Biochemist: Which surface does this 90-residue minibinder cover on its target, the PEGA domain-containing protein from Sorangium cellulosum?

The target is: MLPEDLPLATGHKVPEGHGMLEVIAGSGDTLFVDGRKVGTGSVKLPLAPKDGAYEIRAKLRDEERVRFALVKAGRLTRLRIAPPWRR

The starting binder is: MSEEELKEKLYRELYEKYGAVANYVYVIAEANLKKDEVTIKWRGKSITLTKKEMKKYLKYYEKFSKGEISLDEEIEAIEKMLEIMKALVV

Predicted structure:
């Protein structure tokens, strides 16, 4: 559940000034970043740093978990979101 | 219902209510840990944490997030984190 600040892996290219956000959730979770659907289960997407944190929602049926992550240029931010039945 | 089951139900309700703000405070505090203080805004409210308070919050959040502690210890960690961010949740 702790966000991780990692170096970008070799071979991962992002636009200049961008970082990479990786969200790892349950296989059935629909994922939203700042309100935009970005995929299911897990995603990795380039994002520009912004003033403030990105809001990440992991939605499964009627339940959702909301988490936040900062994106840093040239870095990978990895966030794991547990399923709702997992403590 | 056993005492342990009741505690688990209460813990789950507290976690669902405060999980998002607790994570947000962690993200901002961790990013600003080298500063003497940080102001954190959440839904129209704000707190200012000293470096000492940031370190304390990170300690409890990490303990809580590891999840290999007793239910009583997890509830204590939530209570300590709520004490630090009280102005954001009332």
């Amino acid at each position: 559940m702790l966000p991780e600040d990692l170096p970008l892996a070799t071979g991962h290219k992002v636009p200049e000034g961008h970082g990479m956000l990786e969200v790892i959730a349950g296989s059935g979770d629909t994922l939203f970043v700042d309100g935009r659907k970005v995929g299911t289960g897990s995603v990795k997407l380039p994002l520009a740093p912004k003033d403030g944190a990105y809001e990440i929602r992991a939605k499964l049926r009627d339940e959702e978990r909301v988490r936040f992550a900062l994106v840093k240029a040239g870095r990978l931010t990895r966030l794991r979101i547990a399923p709702p039945w997992r403590r | 219902m056993s005492e342990e089951e009741l505690k688990e139900k209460l813990y789950r309700e507290l976690y669902e209510k405060y999980g998002a703000v607790a994570n947000y405070v962690y993200v901002i505090a961790e990013a600003n840990l080298k500063k003497d203080e940080v102001t954190i805004k959440w839904r129209g409210k704000s707190i200012t944490l000293t470096k000492k308070e940031m370190k304390k919050y990170l300690k409890y959040y990490e303990k809580f997030s590891k999840g290999e502690i007793s239910l009583d210890e997890e509830i204590e960690a939530i209570e300590k984190m709520l004490e630090i961010m009280k102005a954001l949740v009332v």

Structural biologist: It covers a strand and the neighbouring loops. The binder's first helix lies along target V66, R67 and F68, its second meets L2, and its third reaches R87. All the structures and outcomes we discuss are computed, not measured, so real binding may differ.

Biochemist: The first trial is E8K, in helix 1, where the glutamate has no steady hold on the target.

Structural biologist: Predicted binding is essentially unchanged, so the starting design remains the baseline. The lysine finds no partner either, and binder Y11 loses contact with target R87.

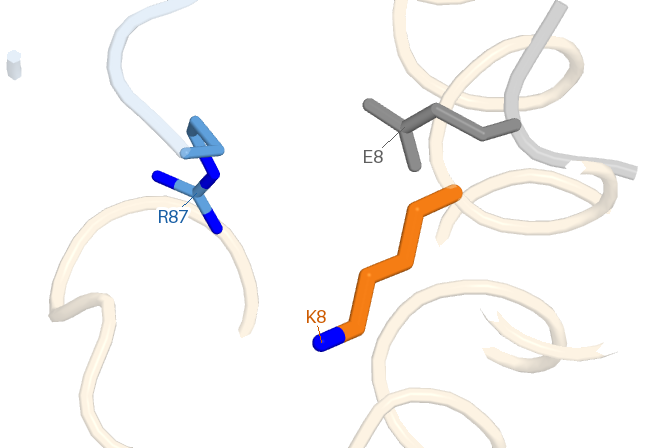
E8K is shown with target R87, with the old side chain gray, the new one orange and the target blue. Only one of the repeated predictions is pictured each time, with dashes for its possible hydrogen bonds; some don't hold up in repeat predictions, and the text doesn't count them.

Biochemist: What about N23D? In helix 1, N23 rests against target R67 and hydrogen-bonds to the backbone of F68.

Structural biologist: It is predicted to bind more weakly and is dropped. No reliable bound arrangement emerges. Aspartate may suit this site poorly because burying a charge against backbone is costly.

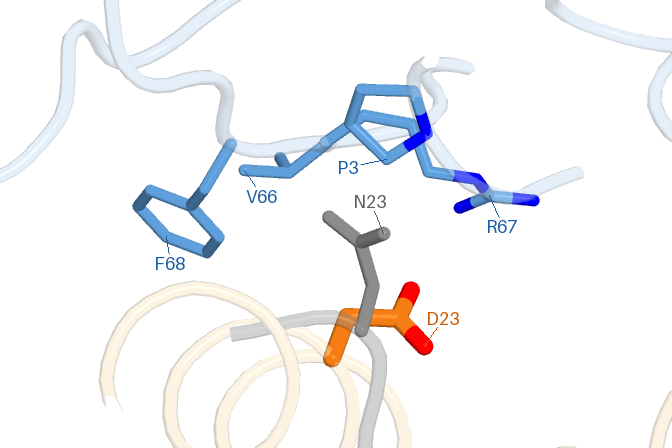
N23D is shown with target P3, V66, R67 and F68.

Biochemist: And G19S, at a helix 1 glycine that only grazes target R67?

Structural biologist: This is predicted to bind more tightly and becomes the baseline. The serine makes no lasting contact, but the binder shifts, losing the hydrogen bond from its Y15 to target R67 and the salt bridge from its E74 to target R87. Those losses don't explain the gain; perhaps replacing glycine steadies the helix.

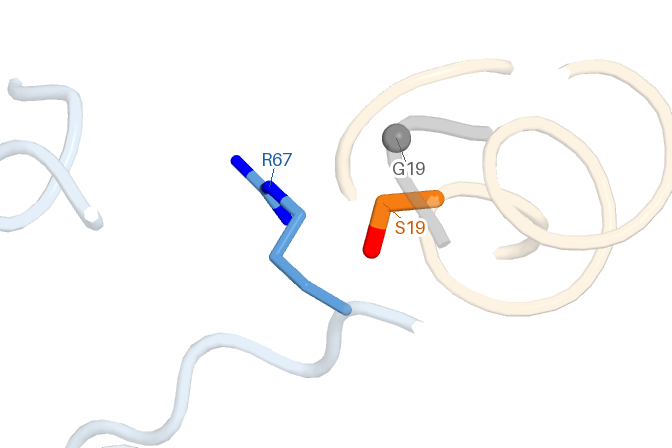
G19S is shown beside target R67.

Biochemist: S65E is in helix 2. The serine starts out against target L2 but has no stable contact in this baseline.

Structural biologist: The design is predicted to bind more tightly, and the edit is kept. E65 lies against target M1 and L2 and hydrogen-bonds to the M1 backbone. Its longer reach probably helps secure the target's N-terminus.

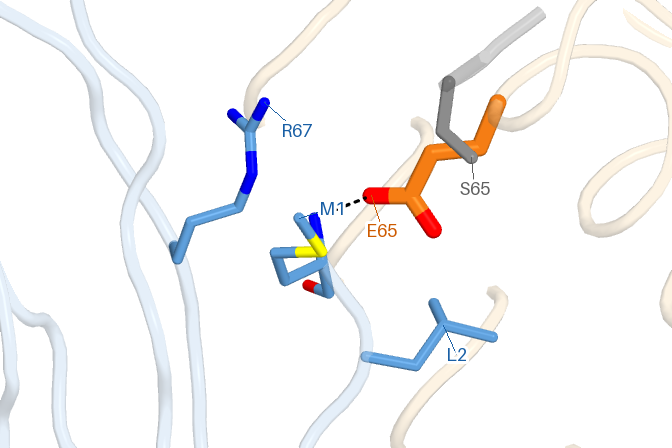
S65E is shown with target M1, L2 and R67.

Biochemist: Next is N23S+E37S. N23 still meets target R67 and the F68 backbone, while E37, in the binder's first strand, is off the interface.

Structural biologist: Together they are predicted to bind more tightly, so both carry forward. S23 keeps the asparagine's contacts, and S37 makes none. Binder R12 now touches target W85, and binder V27 reaches target A69. A smaller hydrogen-bonding residue may let the helix settle closer, though neither edit is tested alone.

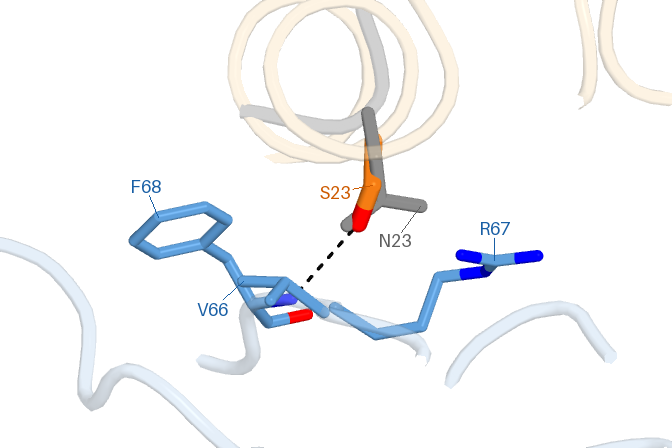
N23S is shown with target V66, R67 and F68.

Biochemist: What does A87K do? That helix 3 alanine has no regular partner on the target.

Structural biologist: It joins the baseline, as the design is predicted to bind more tightly. The lysine has no partner either, so the contacts leave this unexplained.

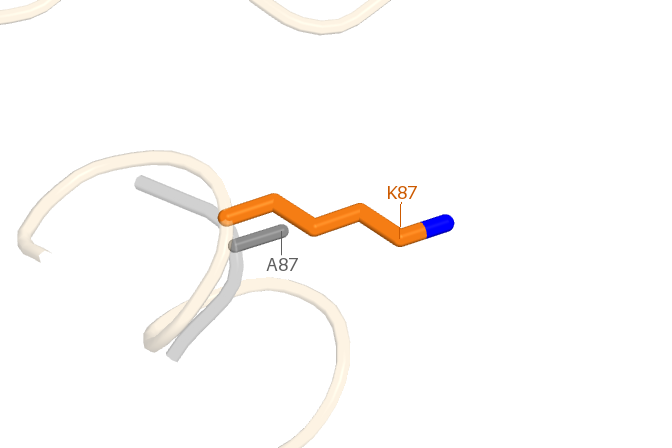
A87K is shown with no target residue near enough to draw.

Biochemist: Now R12E+Y15Q+A20S, all in helix 1. R12 and Y15 lean on target W85, Y15 also hydrogen-bonds to its backbone, and A20 touches target V66.

Structural biologist: That combination is predicted to bind far more weakly and is discarded. S20 still meets V66, but E12 and Q15 disengage. Binder Y11 also loses W85, and binder E65 no longer nestles against target M1. Stripping contacts from the tryptophan is a plausible cause, though the edits can't be separated.

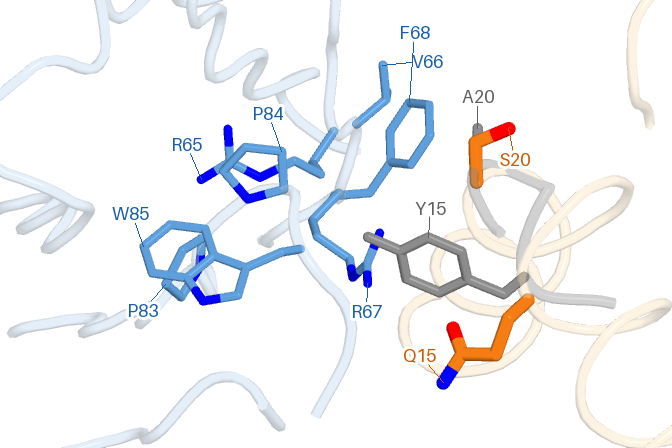
Y15Q+A20S is shown with target residues including V66, R67 and W85.

Biochemist: How about G67E, at a binder loop glycine with no consistent target contact?

Structural biologist: It is predicted to bind more weakly, and the baseline stands. The glutamate gains no partner, while binder E65 loses its packing against target M1. Removing a flexible glycine might disturb the adjoining helix end without compensation here.

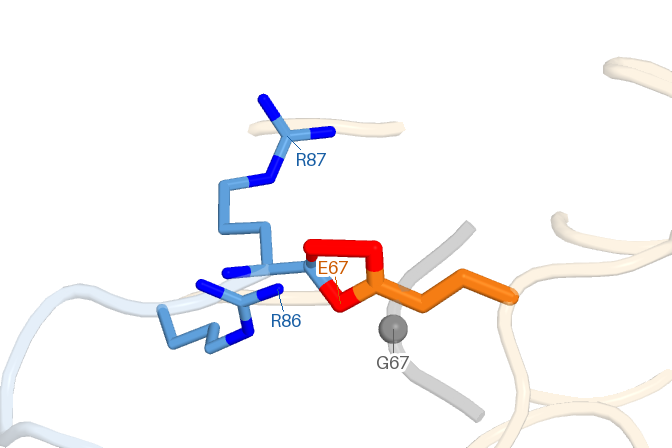
G67E is shown with target R86 and R87.

Biochemist: Then Y15E+V90D. Y15 holds target W85 through packing and a backbone hydrogen bond, and V90, at the binder's tail, is unengaged.

Structural biologist: The pair is predicted to bind more weakly and isn't kept. E15 retains the hydrogen bond, touches target P84 and forms a salt bridge with target R67, while D90 stays free. W85 gains binder L14 and S19 as neighbours but loses R12. The new contacts may not make up for the aromatic ring, though V90D could also contribute.

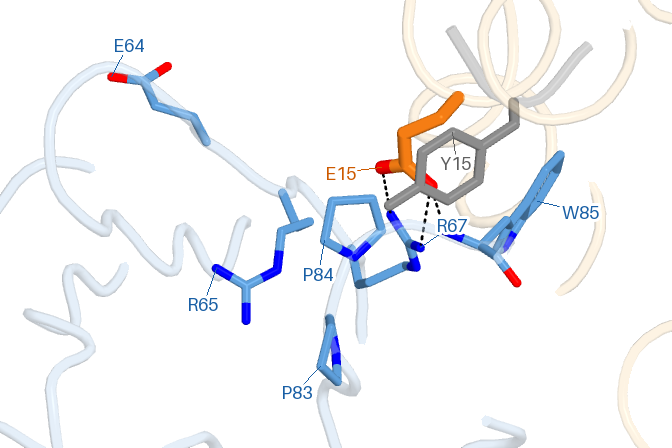
Y15E is shown with target residues including R67, P84 and W85.

Biochemist: And Y15E+I84V, pairing that tyrosine edit with one at a helix 3 residue outside the interface?

Structural biologist: This version is predicted to bind far more weakly, so it goes too. E15 bridges to target R67 but has no hold on W85, and V84 makes no target contact. Losing the ring may again matter, and shortening the isoleucine could affect the binder's own packing.

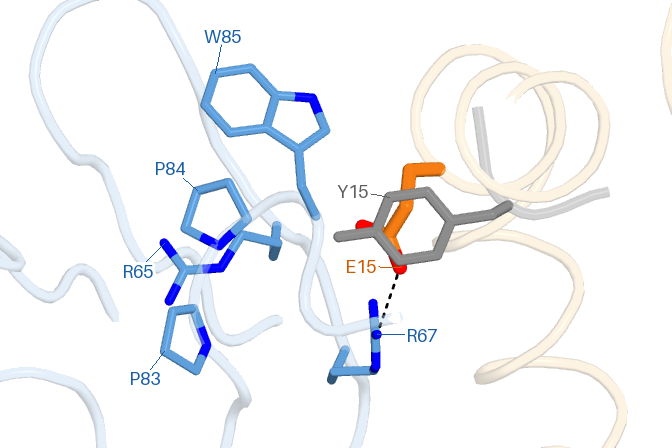
Y15E is shown with target R65, R67, P83, P84 and W85.

Biochemist: What of Y24H+E65L? Y24, in helix 1, sits against target A53 and F68. E65 holds target M1 and L2 and by now forms a salt bridge with R67.

Structural biologist: The design is predicted to bind more weakly, leaving the baseline as it is. H24 keeps only F68. L65 still touches M1 and L2, but its side chain can form neither the hydrogen bond nor the salt bridge. Losing those polar links is a reasonable suspect, although this trial doesn't isolate it.

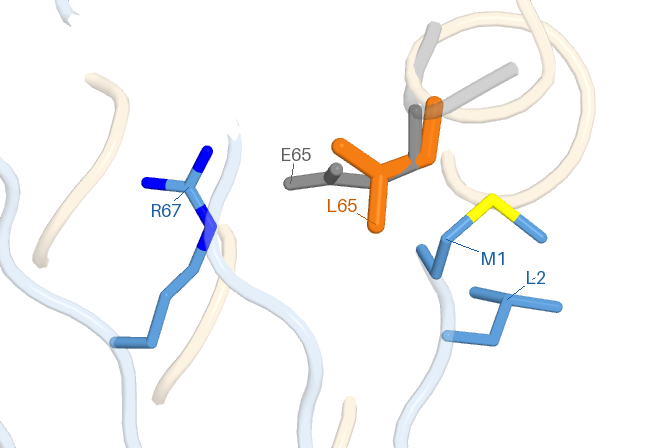
E65L is shown with target M1, L2 and R67.

Biochemist: S23V changes the serine that touches target R67 and bonds to the F68 backbone. What happens?

Structural biologist: It is predicted to bind far more weakly and is set aside. The binder can't be placed with confidence. Valine has no hydroxyl for that bond, and its branched side chain may crowd the strand.

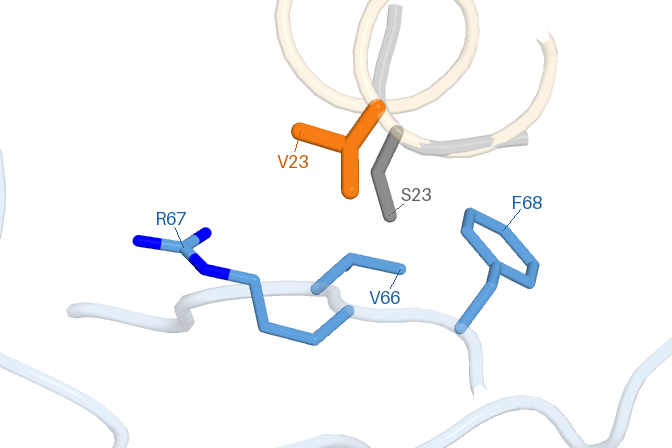
S23V is shown with target V66, R67 and F68.

Biochemist: And R12Y, where the arginine lies against target W85?

Structural biologist: The tyrosine variant is predicted to bind far more weakly, so arginine stays. Y12 only brushes W85. A flexible, positively charged side chain can lie over a tryptophan ring in a way the stiffer tyrosine may not manage here.

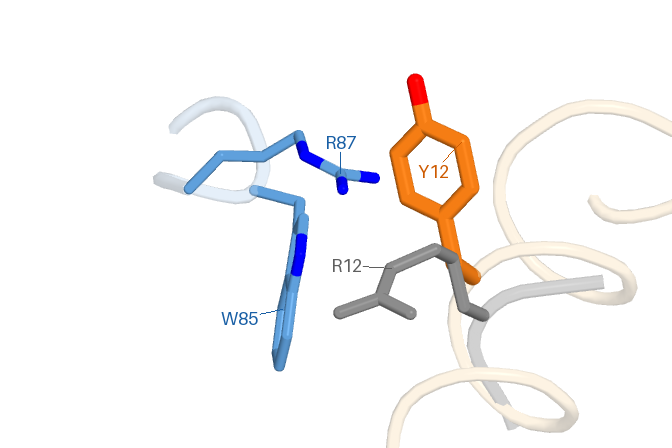
R12Y is shown with target W85 and R87.

Biochemist: Y24T replaces the ring that meets target A53 and F68.

Structural biologist: That is predicted to bind far more weakly and is dropped. There is no dependable arrangement to inspect, but threonine is probably too short to cover F68 as an aromatic ring does.

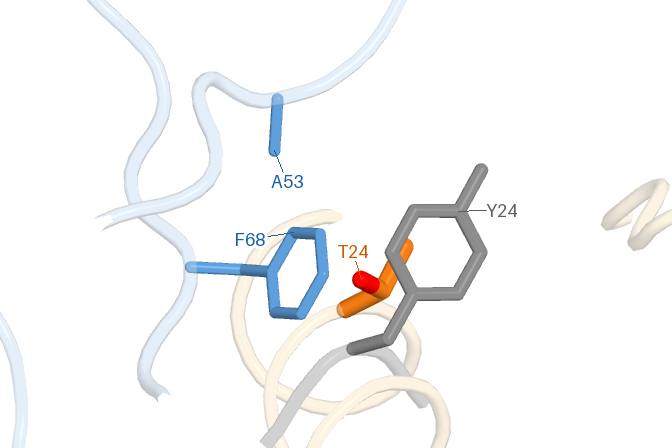
Y24T is shown with target A53 and F68.

Biochemist: What about R12K+V27A? R12 touches target W85, and V27, further along helix 1, fits against target F68, A69 and L70.

Structural biologist: Neither is kept, because the pair is predicted to bind far more weakly. K12 loses W85, and A27 loses A69. The binder shifts, with its Y11 and Y15 moving from W85 to target R87. Lysine lacks arginine's flat end group and alanine fills less space, so either could be responsible.

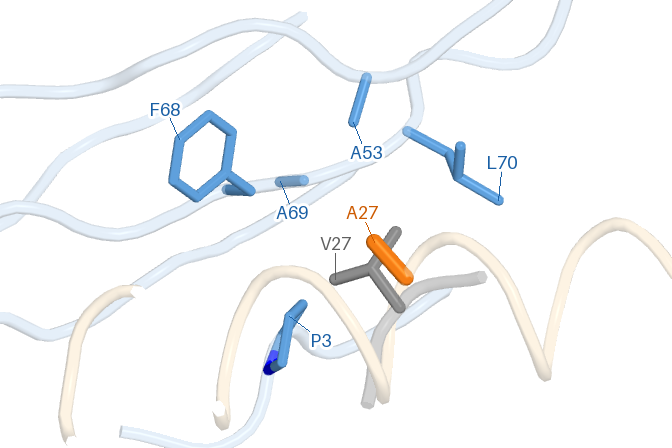
V27A is shown with target P3, A53, F68, A69 and L70.

Biochemist: And V27I alone, at the same valine over target F68, A69 and L70?

Structural biologist: It is predicted to bind far more weakly, so valine remains. Isoleucine keeps those neighbours and adds target P3, which doesn't account for the loss. Its extra bulk may strain a close fit.

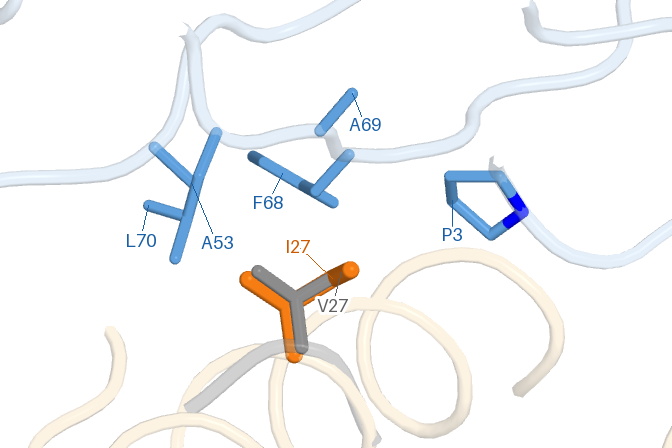
V27I is shown with target P3, A53, F68, A69 and L70.

Biochemist: Y61N alters a helix 2 tyrosine that rests on target L2.

Structural biologist: The result is predicted to bind more weakly and isn't carried forward. N61 still touches L2, but binder E62 no longer does, and contacts along helix 1 rearrange. A small polar amide probably covers leucine less well than a ring.

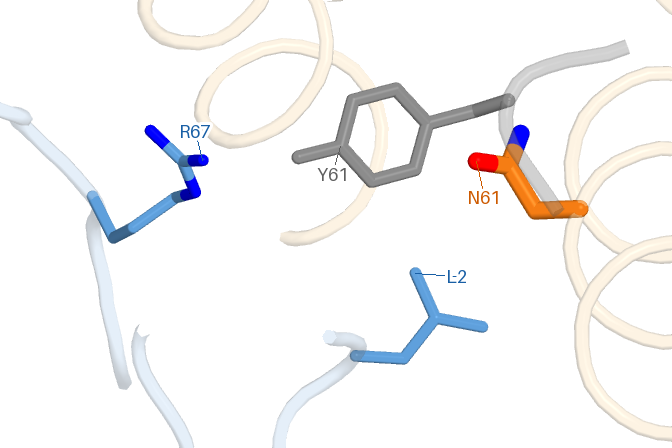
Y61N is shown with target L2 and R67.

Biochemist: How does L10E+Y24H+G67E fare? L10, in helix 1, and the loop's G67 have no steady target partners, while Y24 meets target A53 and F68.

Structural biologist: It is predicted to bind more tightly and becomes the baseline. E10 stays off the target, H24 keeps F68, and E67 now lies against target R86 in a salt bridge. Binder Y15 gains target R65 and moves its hydrogen bond from W85 to R67, while binder E16 comes near the like-charged target E63. The new bridge may help, but G67E alone and Y24H+E65L are both predicted to bind more weakly, so the benefit seems to depend on context.

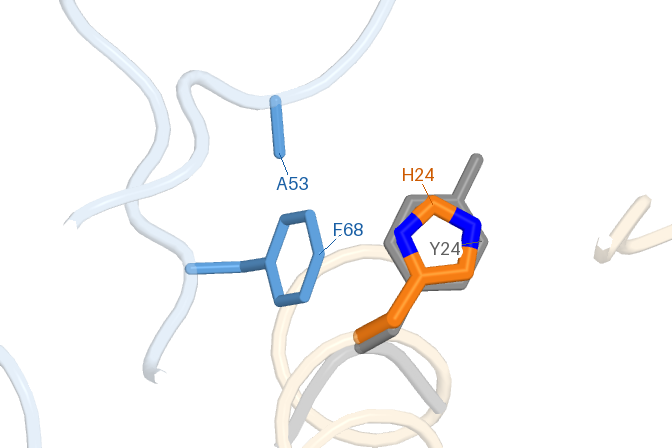
Y24H is shown with target A53 and F68.

Biochemist: Which design is best overall?

Structural biologist: The one carrying L10E+G19S+N23S+Y24H+E37S+S65E+G67E+A87K. It is predicted to bind far more tightly than the start, with a confidently modelled interface.

Its sequence is: MSEEELKEKEYRELYEKYSAVASHVYVIAEANLKKDSVTIKWRGKSITLTKKEMKKYLKYYEKFEKEEISLDEEIEAIEKMLEIMKKLVV

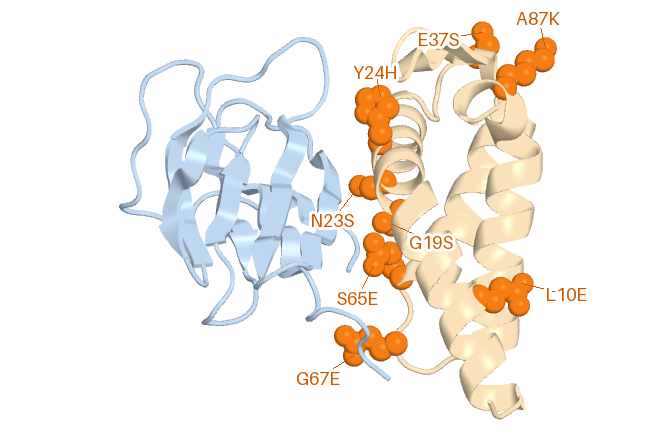
The whole final complex is shown with the target pale blue, the binder pale orange and side chains that differ from the start as orange spheres.

Biochemist: So what does this target want from a binder?

Structural biologist: The predictions favor a helix fitted closely to the strand around target F68. On the binder, that means a small, neutral hydrogen-bonding residue at 23, a ring at 24 and valine at 27. They also favor binder R12 and Y15 against target W85, and binder Y61 and E65 at the target's N-terminus, with E65 also pairing with target R67. In the best design, binder E67 and E74 complement target R86 and R87.

They disfavor aspartate or valine at 23, threonine at 24, isoleucine at 27, tyrosine at 12 and asparagine at 61. Every combination that removes Y15 is predicted to bind more weakly, even with a new salt bridge, so charge pairs look most useful when the packing around target F68, W85 and L2 is preserved.